# Shaping a nanobody against NocQ

The starting design is a nanobody that sits across a helix and a neighbouring strand of NocQ, a protein from Actinomycetes. Every structure here is computed, and every verdict on binding comes from a prediction about the interface, not a measurement.

Target sequence: MSETAKTSRTARSSKLVSKVYNAAYKVGFSPWDLGPPMPELVALIEGPDRLAPGRALDLGCGTGGKSIYLAEHGWSVTGADIAPEALRRARKRAGDAGVDVEFVECDLVDIPAGALGGPYDFLLDFGCSHSLRDEAKARYAEGVAGVAAPGATLYLYAFTKGPLSVRPEEIDTAFAPHWDLVSAVPGSVRRTPDAGPMWYRMTRRAA

Starting nanobody: DVQLQASGGGSVQAGGSLRLSCVASQNVDRFASMGWYRQVPGSQRERVALIFIDGITYAGSVEGRFTISRDNAKNSIYLQMNNLKPEDSAVYYCRALSREGYWGQGTQVTVSS

Numbering runs sequentially along each chain, with no antibody scheme. At the target helix, the binder's CDR2 lays Phe52 against Pro168, Glu169 and Asp172, while its framework Arg47 forms a salt bridge with Asp172. CDR3 follows the target strand from Leu181 to Val185, making backbone hydrogen bonds. Each variant is built from the best design so far, called the parent, and compared with it.

## The target's strand and helix

What does Ser98→Phe do in CDR3? It is predicted to be harmful. Ser98 shares a backbone hydrogen bond with target Ala184, whereas the variant has no reliable placement. A ring adds nothing to such a bond, and its bulk may keep the two backbones apart.

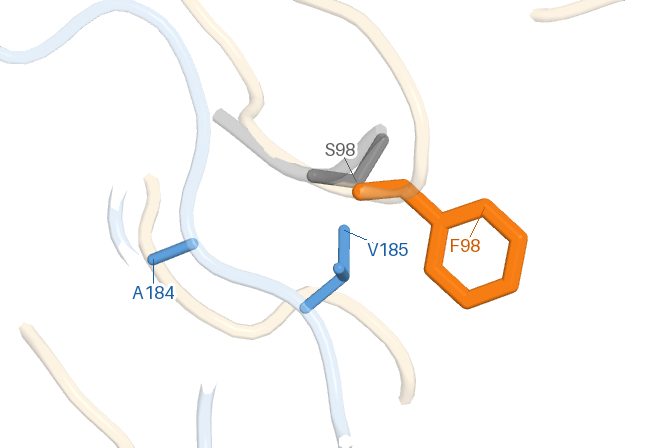
Ser98→Phe beside target Ala184 and Val185, with the old side chain gray, the new one orange and target residues blue. The close-ups each come from a single predicted structure, whose polar contacts are dashed; the text follows the consensus of the predictions, so the two can differ.

How about Phe52→Pro in CDR2 with Leu97→Phe in CDR3? This pair is also predicted to be harmful. It removes the ring lying on the helix and enlarges the side chain resting on target Leu181, Val182 and Ser183. The resulting pose is uncertain, and either mutation could be responsible.

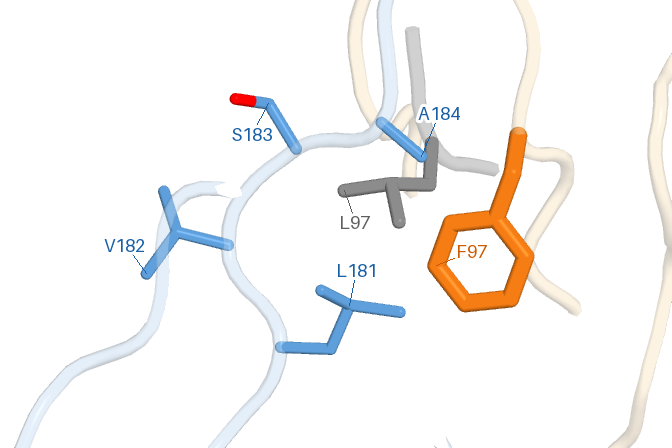
Leu97→Phe beside target Leu181 through Ala184.

What if Phe52→Pro comes with CDR3's Arg95→Asn? Again the prediction is harmful, with no dependable pose. Arg95 hydrogen-bonds to the backbone of target Leu181, and asparagine may be too short to reach it, though that effect cannot be separated from losing the ring.

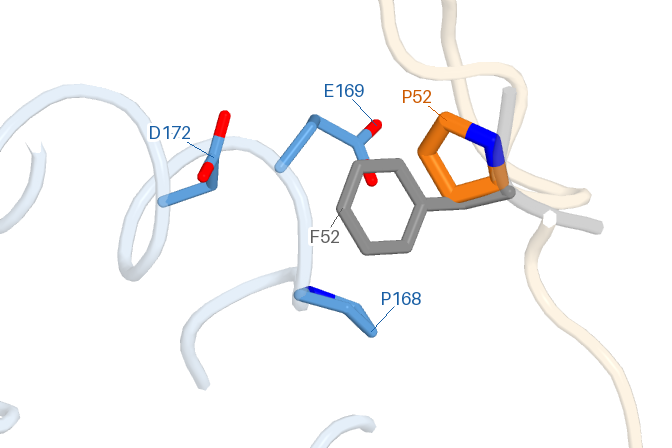
Phe52→Pro, overlaid on the parent's pose, near target Pro168, Glu169 and Asp172.

How do Leu50→Phe and Phe52→Ser fare in CDR2? Together they are predicted to be harmful. Leu50 only grazes target Asp172, so the pair moves an aromatic ring from a well-engaged position to a marginal one. That may be a poor trade, but the variant cannot be placed confidently enough to tell.

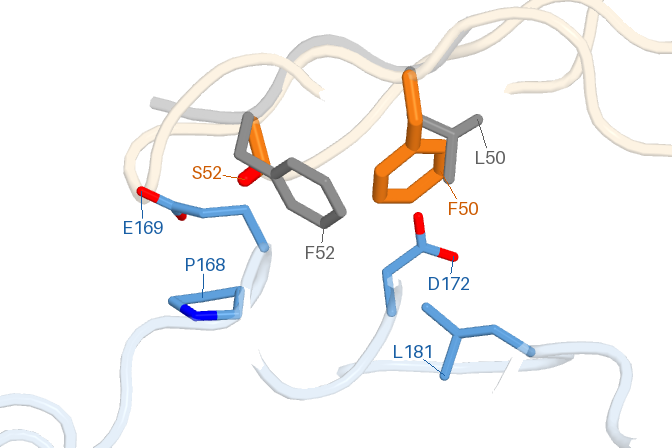
Leu50→Phe and Phe52→Ser, overlaid on the parent's pose, near target Pro168, Glu169, Asp172 and Leu181.

What comes of Leu97→Ile in CDR3? It is predicted to be very helpful, and this variant becomes the parent. Isoleucine stays against target Leu181 and Ser183 but gives up Val182. In the binder's framework, Gln44 now meets target Ala206, and the Arg45 backbone hydrogen-bonds to target Arg205. Isoleucine branches close to the backbone and favors extended chains, so it may seat the whole nanobody differently.

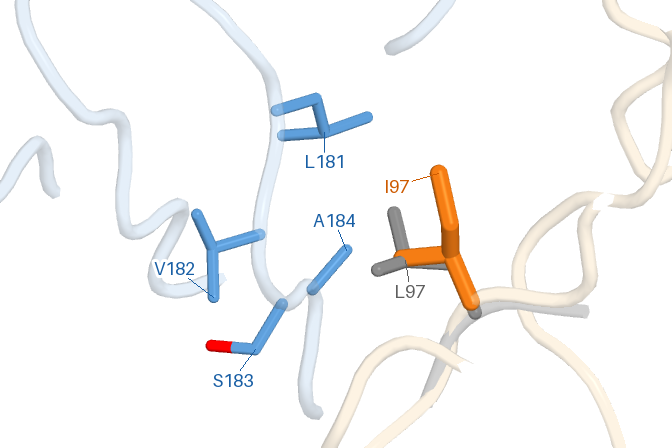
Leu97→Ile beside target Leu181 through Ala184.

What about Phe52→Tyr with Ser98→Trp? The combination is predicted to be very harmful and yields no trustworthy pose. Tyrosine adds a hydroxyl to a ring that now touches target Leu181 as well as the helix. Tryptophan puts bulk beside the backbone bond to target Ala184, as phenylalanine did earlier. Either could crowd the interface.

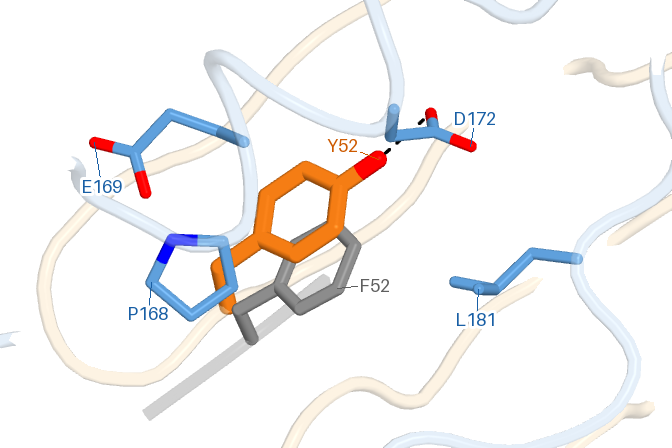
Phe52→Tyr among target Pro168, Glu169, Asp172 and Leu181.

## Along CDR2 and CDR3

What happens with Gly55→Val, Thr57→Phe, Arg95→Phe and Glu100→Gln together? The set is predicted to be very harmful, and its placement is unresolved. The parent's Gly55 and Glu100 are peripheral, but Thr57 hydrogen-bonds to target Asp172, and Arg95 to the backbone of target Leu181. Phenylalanine side chains can make neither bond, which is a plausible but unproven cause.

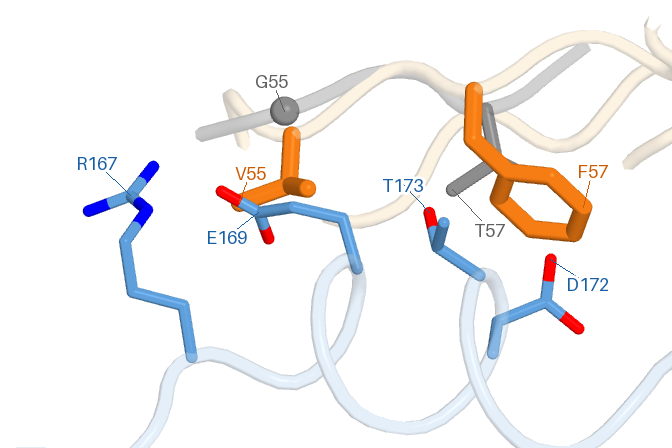
Thr57→Phe and Gly55→Val, overlaid on the parent's pose, near target Arg167, Glu169, Asp172 and Thr173.

How does CDR2 respond to Asp54→Thr and Thr57→Ser? The pair is predicted to be helpful, and both mutations carry forward. Position 54 exchanges a backbone hydrogen bond to target Arg167 for a hydrogen bond to Glu169. Ser57 keeps threonine's contacts with target Glu169 and Asp172 and adds a hydrogen bond to Thr173. Small, neutral hydroxyl groups plausibly suit this acidic helix, although neither mutation is tested alone.

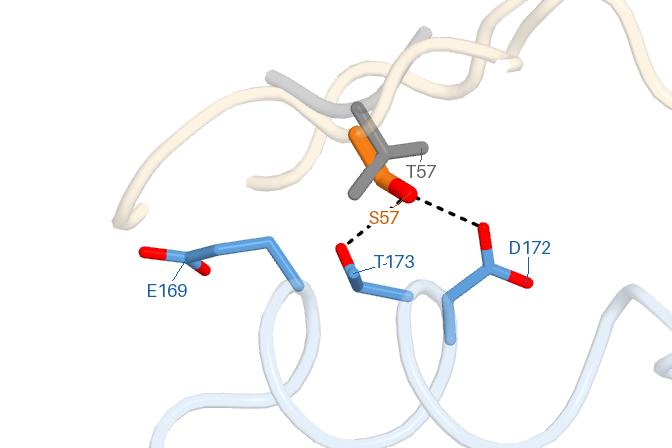
Thr57→Ser beside target Glu169, Asp172 and Thr173.

And CDR3, given Ser98→Gly and Arg99→Ser? These are predicted to be harmless, with no gain, so the parent stays. Gly98 retains the backbone bond to target Ala184, which needs no side chain. Ser99 merely skims the strand where arginine leaned on target Val185, suggesting that this contact is dispensable.

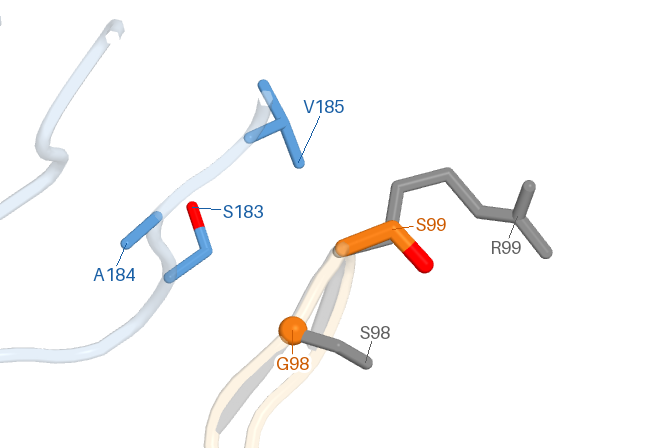
Ser98→Gly and Arg99→Ser along target Ser183, Ala184 and Val185.

Does Gly101→Ala in CDR3 make a difference? The prediction is neutral, and it is not adopted. Alanine preserves the backbone bond with target Val182 and also nestles against that residue. Binder Arg95 gains a salt bridge to target Asp180, and binder residues 98 and 99 gain backbone bonds to Ser183. The contacts do not explain why no benefit follows.

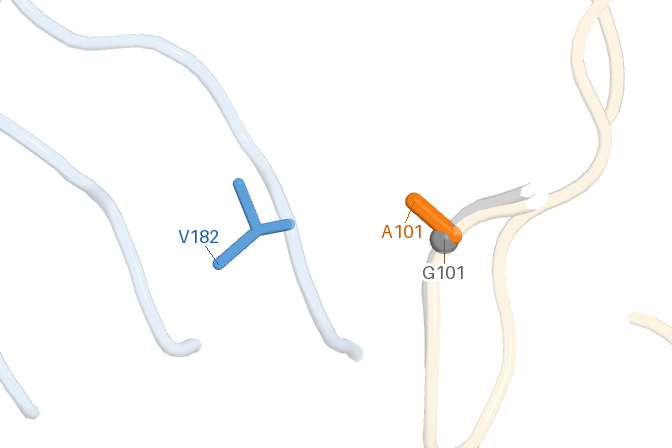
Gly101→Ala next to target Val182.

What follows from Gly55→Asn, Ile97→Phe, Arg99→Gly and Gly101→Ser? They are predicted to be very harmful, leaving no credible pose. In the parent, the Gly55 backbone bonds to target Glu169, and the other three line the strand. Replacing Ile97 with a ring beside target Leu181 is a reasonable suspect, but no single cause is isolated.

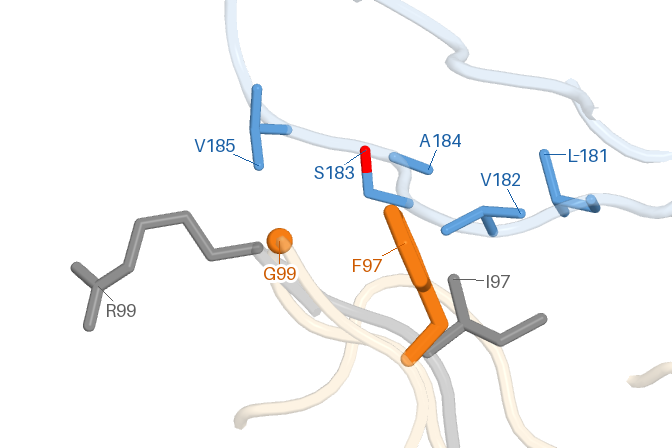
Ile97→Phe and Arg99→Gly, overlaid on the parent's pose, along target Leu181 through Val185.

What does the CDR3 charge reversal Glu100→Arg do? It is predicted to be harmless but no better, and the parent stands. Both side chains only brush target Val182 and Ser183, so charge here probably matters little.

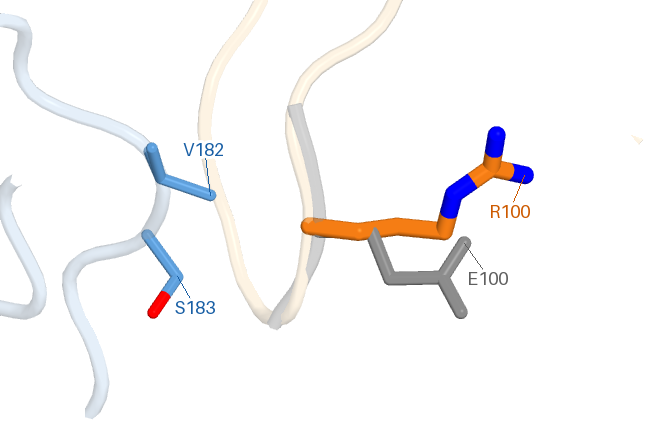
Glu100→Arg near target Val182 and Ser183.

How do Ile53→Glu, Ile56→Pro, Ser98→Gly and Gly101→Ala work together? They are predicted to be helpful, and all four enter the parent. Gly98 makes backbone bonds to target Ser183 and Ala184, while Ala101 both bonds to and rests on Val182. Binder Arg95 gains a salt bridge to Asp180, and Arg47 a bond to the Asp172 backbone. Binder Arg99 trades its Val185 contact for a backbone bond to Ser183, and Ser57 lets go of target Thr173.

In CDR2, position 53 has no lasting target contact before or after, and position 56 stays at the fringe of target Glu169. The visible gains lie mostly along the strand, yet both CDR3 mutations appeared earlier in neutral variants, so credit belongs to the combination.

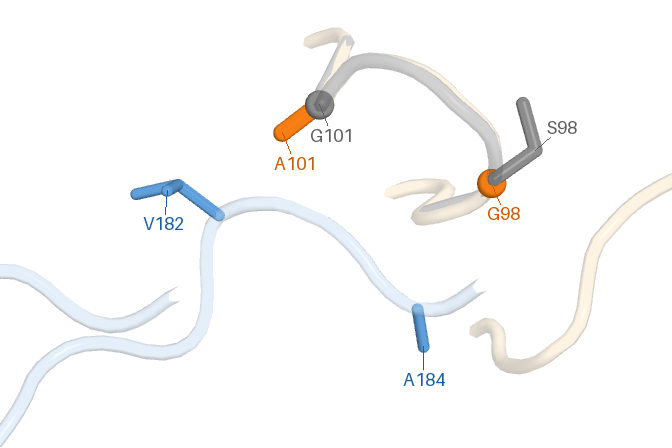
Ser98→Gly and Gly101→Ala beside target Val182 and Ala184.

## The loops and the framework contacts

What is the effect of Leu50→Ile in CDR2? It is predicted to be harmful. The residue loses its faint touch on target Leu181, and framework Gln44 and Arg45 release target Arg205 and Ala206. Binder Arg47 gains contact with Asp172 and Ser57 bonds to Thr173, but these apparently fail to compensate.

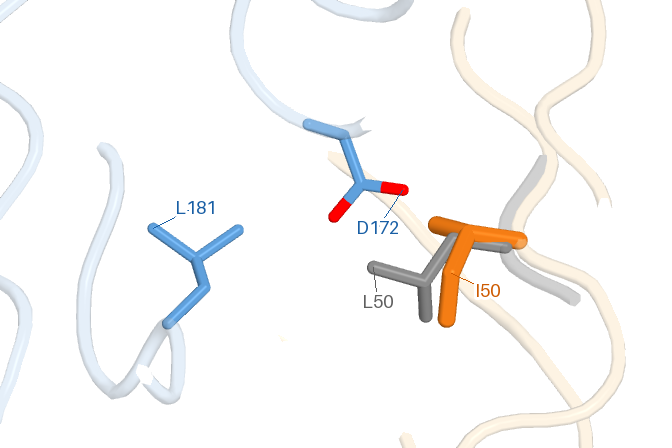
Leu50→Ile near target Asp172 and Leu181.

What about Ala101→Leu in CDR3? This one is predicted to be very harmful. Leucine still touches target Val182, but the backbone bond disappears, as do the framework contacts with Arg205 and Ala206. Contacts with target Thr173 and Val185 return without rescuing it. Since glycine and alanine both allow the backbone bond, leucine probably wedges the chains apart.

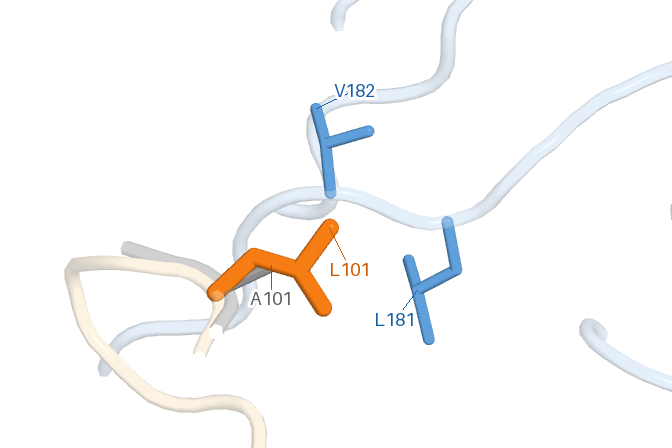
Ala101→Leu beside target Leu181 and Val182.

How does Gly55→Phe fare in CDR2? It is predicted to be harmless, roughly matching the parent without replacing it. The ring lies against target Glu169, which glycine scarcely reached. Binder Ser57 regains its bond to Thr173 while Thr54 loses its bond to Glu169, so the changes may cancel.

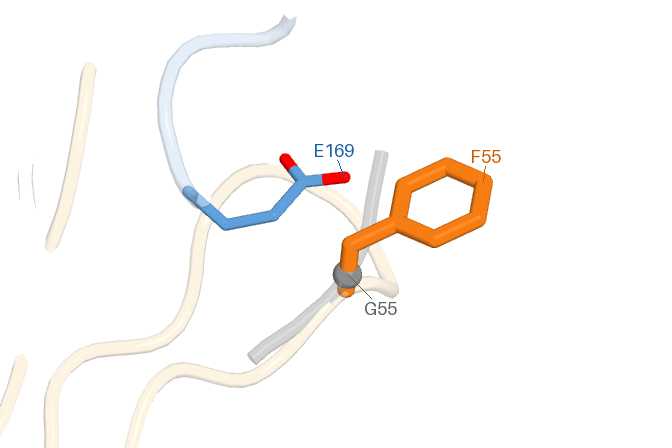
Gly55→Phe next to target Glu169.

What of Thr54→Ser, Gly55→Arg, Arg95→Tyr and Gly98→Met? As a group they are predicted to be very harmful, and no convincing pose emerges. Positions 54 and 55 face target Glu169 in the parent. Along the strand, tyrosine cannot reproduce Arg95's salt bridge to target Asp180, and methionine may crowd the backbone pairing at Ala184. Each mutation's share is unknown.

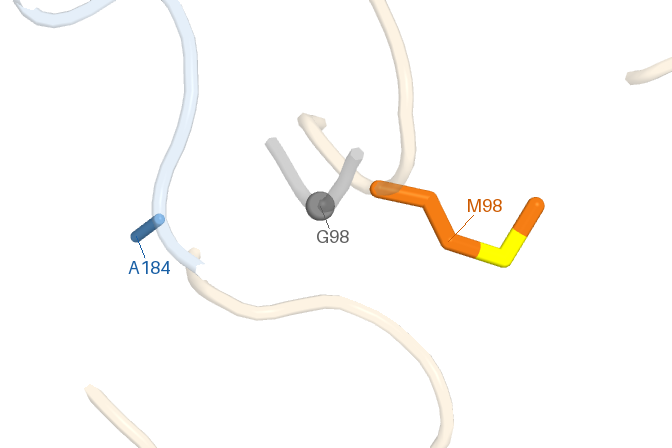
Gly98→Met, overlaid on the parent's pose, beside target Ala184.

What does Ser57→Arg do in CDR2? It is predicted to be very harmful. Serine's hydrogen bond to target Asp172 becomes a salt bridge, and arginine also bonds to Thr173 and the Glu169 backbone. Elsewhere, binder Thr54 and Ile97 gain packing, but Ala32 in CDR1 shifts from target Ala184 to Pro168, and Gln44 leaves target Arg205 and Ala206. The long side chain seems to satisfy the helix at the cost of displacing the nanobody.

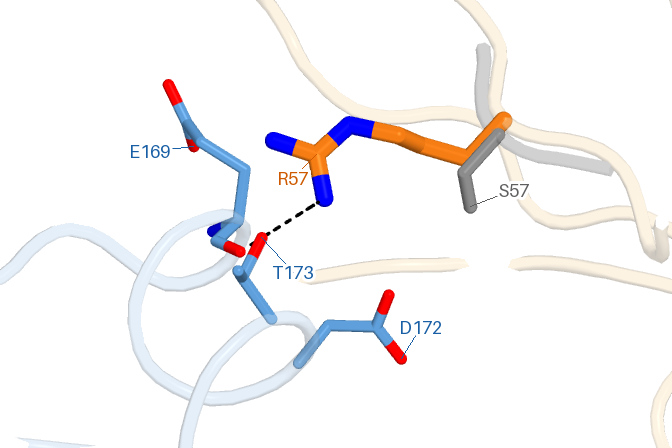
Ser57→Arg, with the parent overlaid on the new pose, beside target Glu169, Asp172 and Thr173.

## The whole interface

The best design carries Ile53→Glu, Asp54→Thr, Ile56→Pro, Thr57→Ser, Leu97→Ile, Ser98→Gly and Gly101→Ala. Its interface is confidently modelled, and its predicted binding is far better than the starting design's.

Final nanobody: DVQLQASGGGSVQAGGSLRLSCVASQNVDRFASMGWYRQVPGSQRERVALIFETGPSYAGSVEGRFTISRDNAKNSIYLQMNNLKPEDSAVYYCRAIGREAYWGQGTQVTVSS

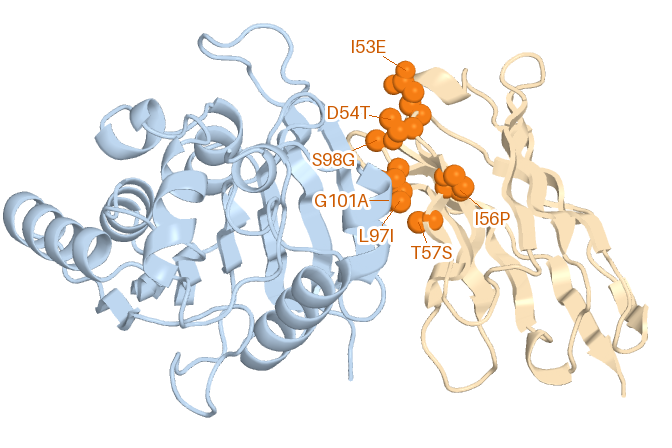
The final complex, with the target pale blue, the binder pale orange and side chains that differ from the start as orange spheres.

Along NocQ's strand, the predictions favor close backbone pairing: glycine or serine at binder position 98 opposite Ala184, and alanine or glycine at 101 opposite Val182. They favor isoleucine at 97, against target Leu181 and Ser183, which is the one improvement traced to a single mutation. At the acidic helix, they favor small hydroxyl side chains at binder positions 54 and 57.

The best design also keeps Phe52 on the helix, Arg47 paired with target Asp172, and Arg95 paired with target Asp180. Replacements at 52 and 95 always fare worse, though always alongside other mutations, and 47 is untested. Binder positions 55, 99 and 100 appear more forgiving.

The predictions argue against bulky side chains at 57, 98 and 101, isoleucine at 50, and changes that pull the framework away from target Arg205 and Ala206, even when they add attractive contacts elsewhere.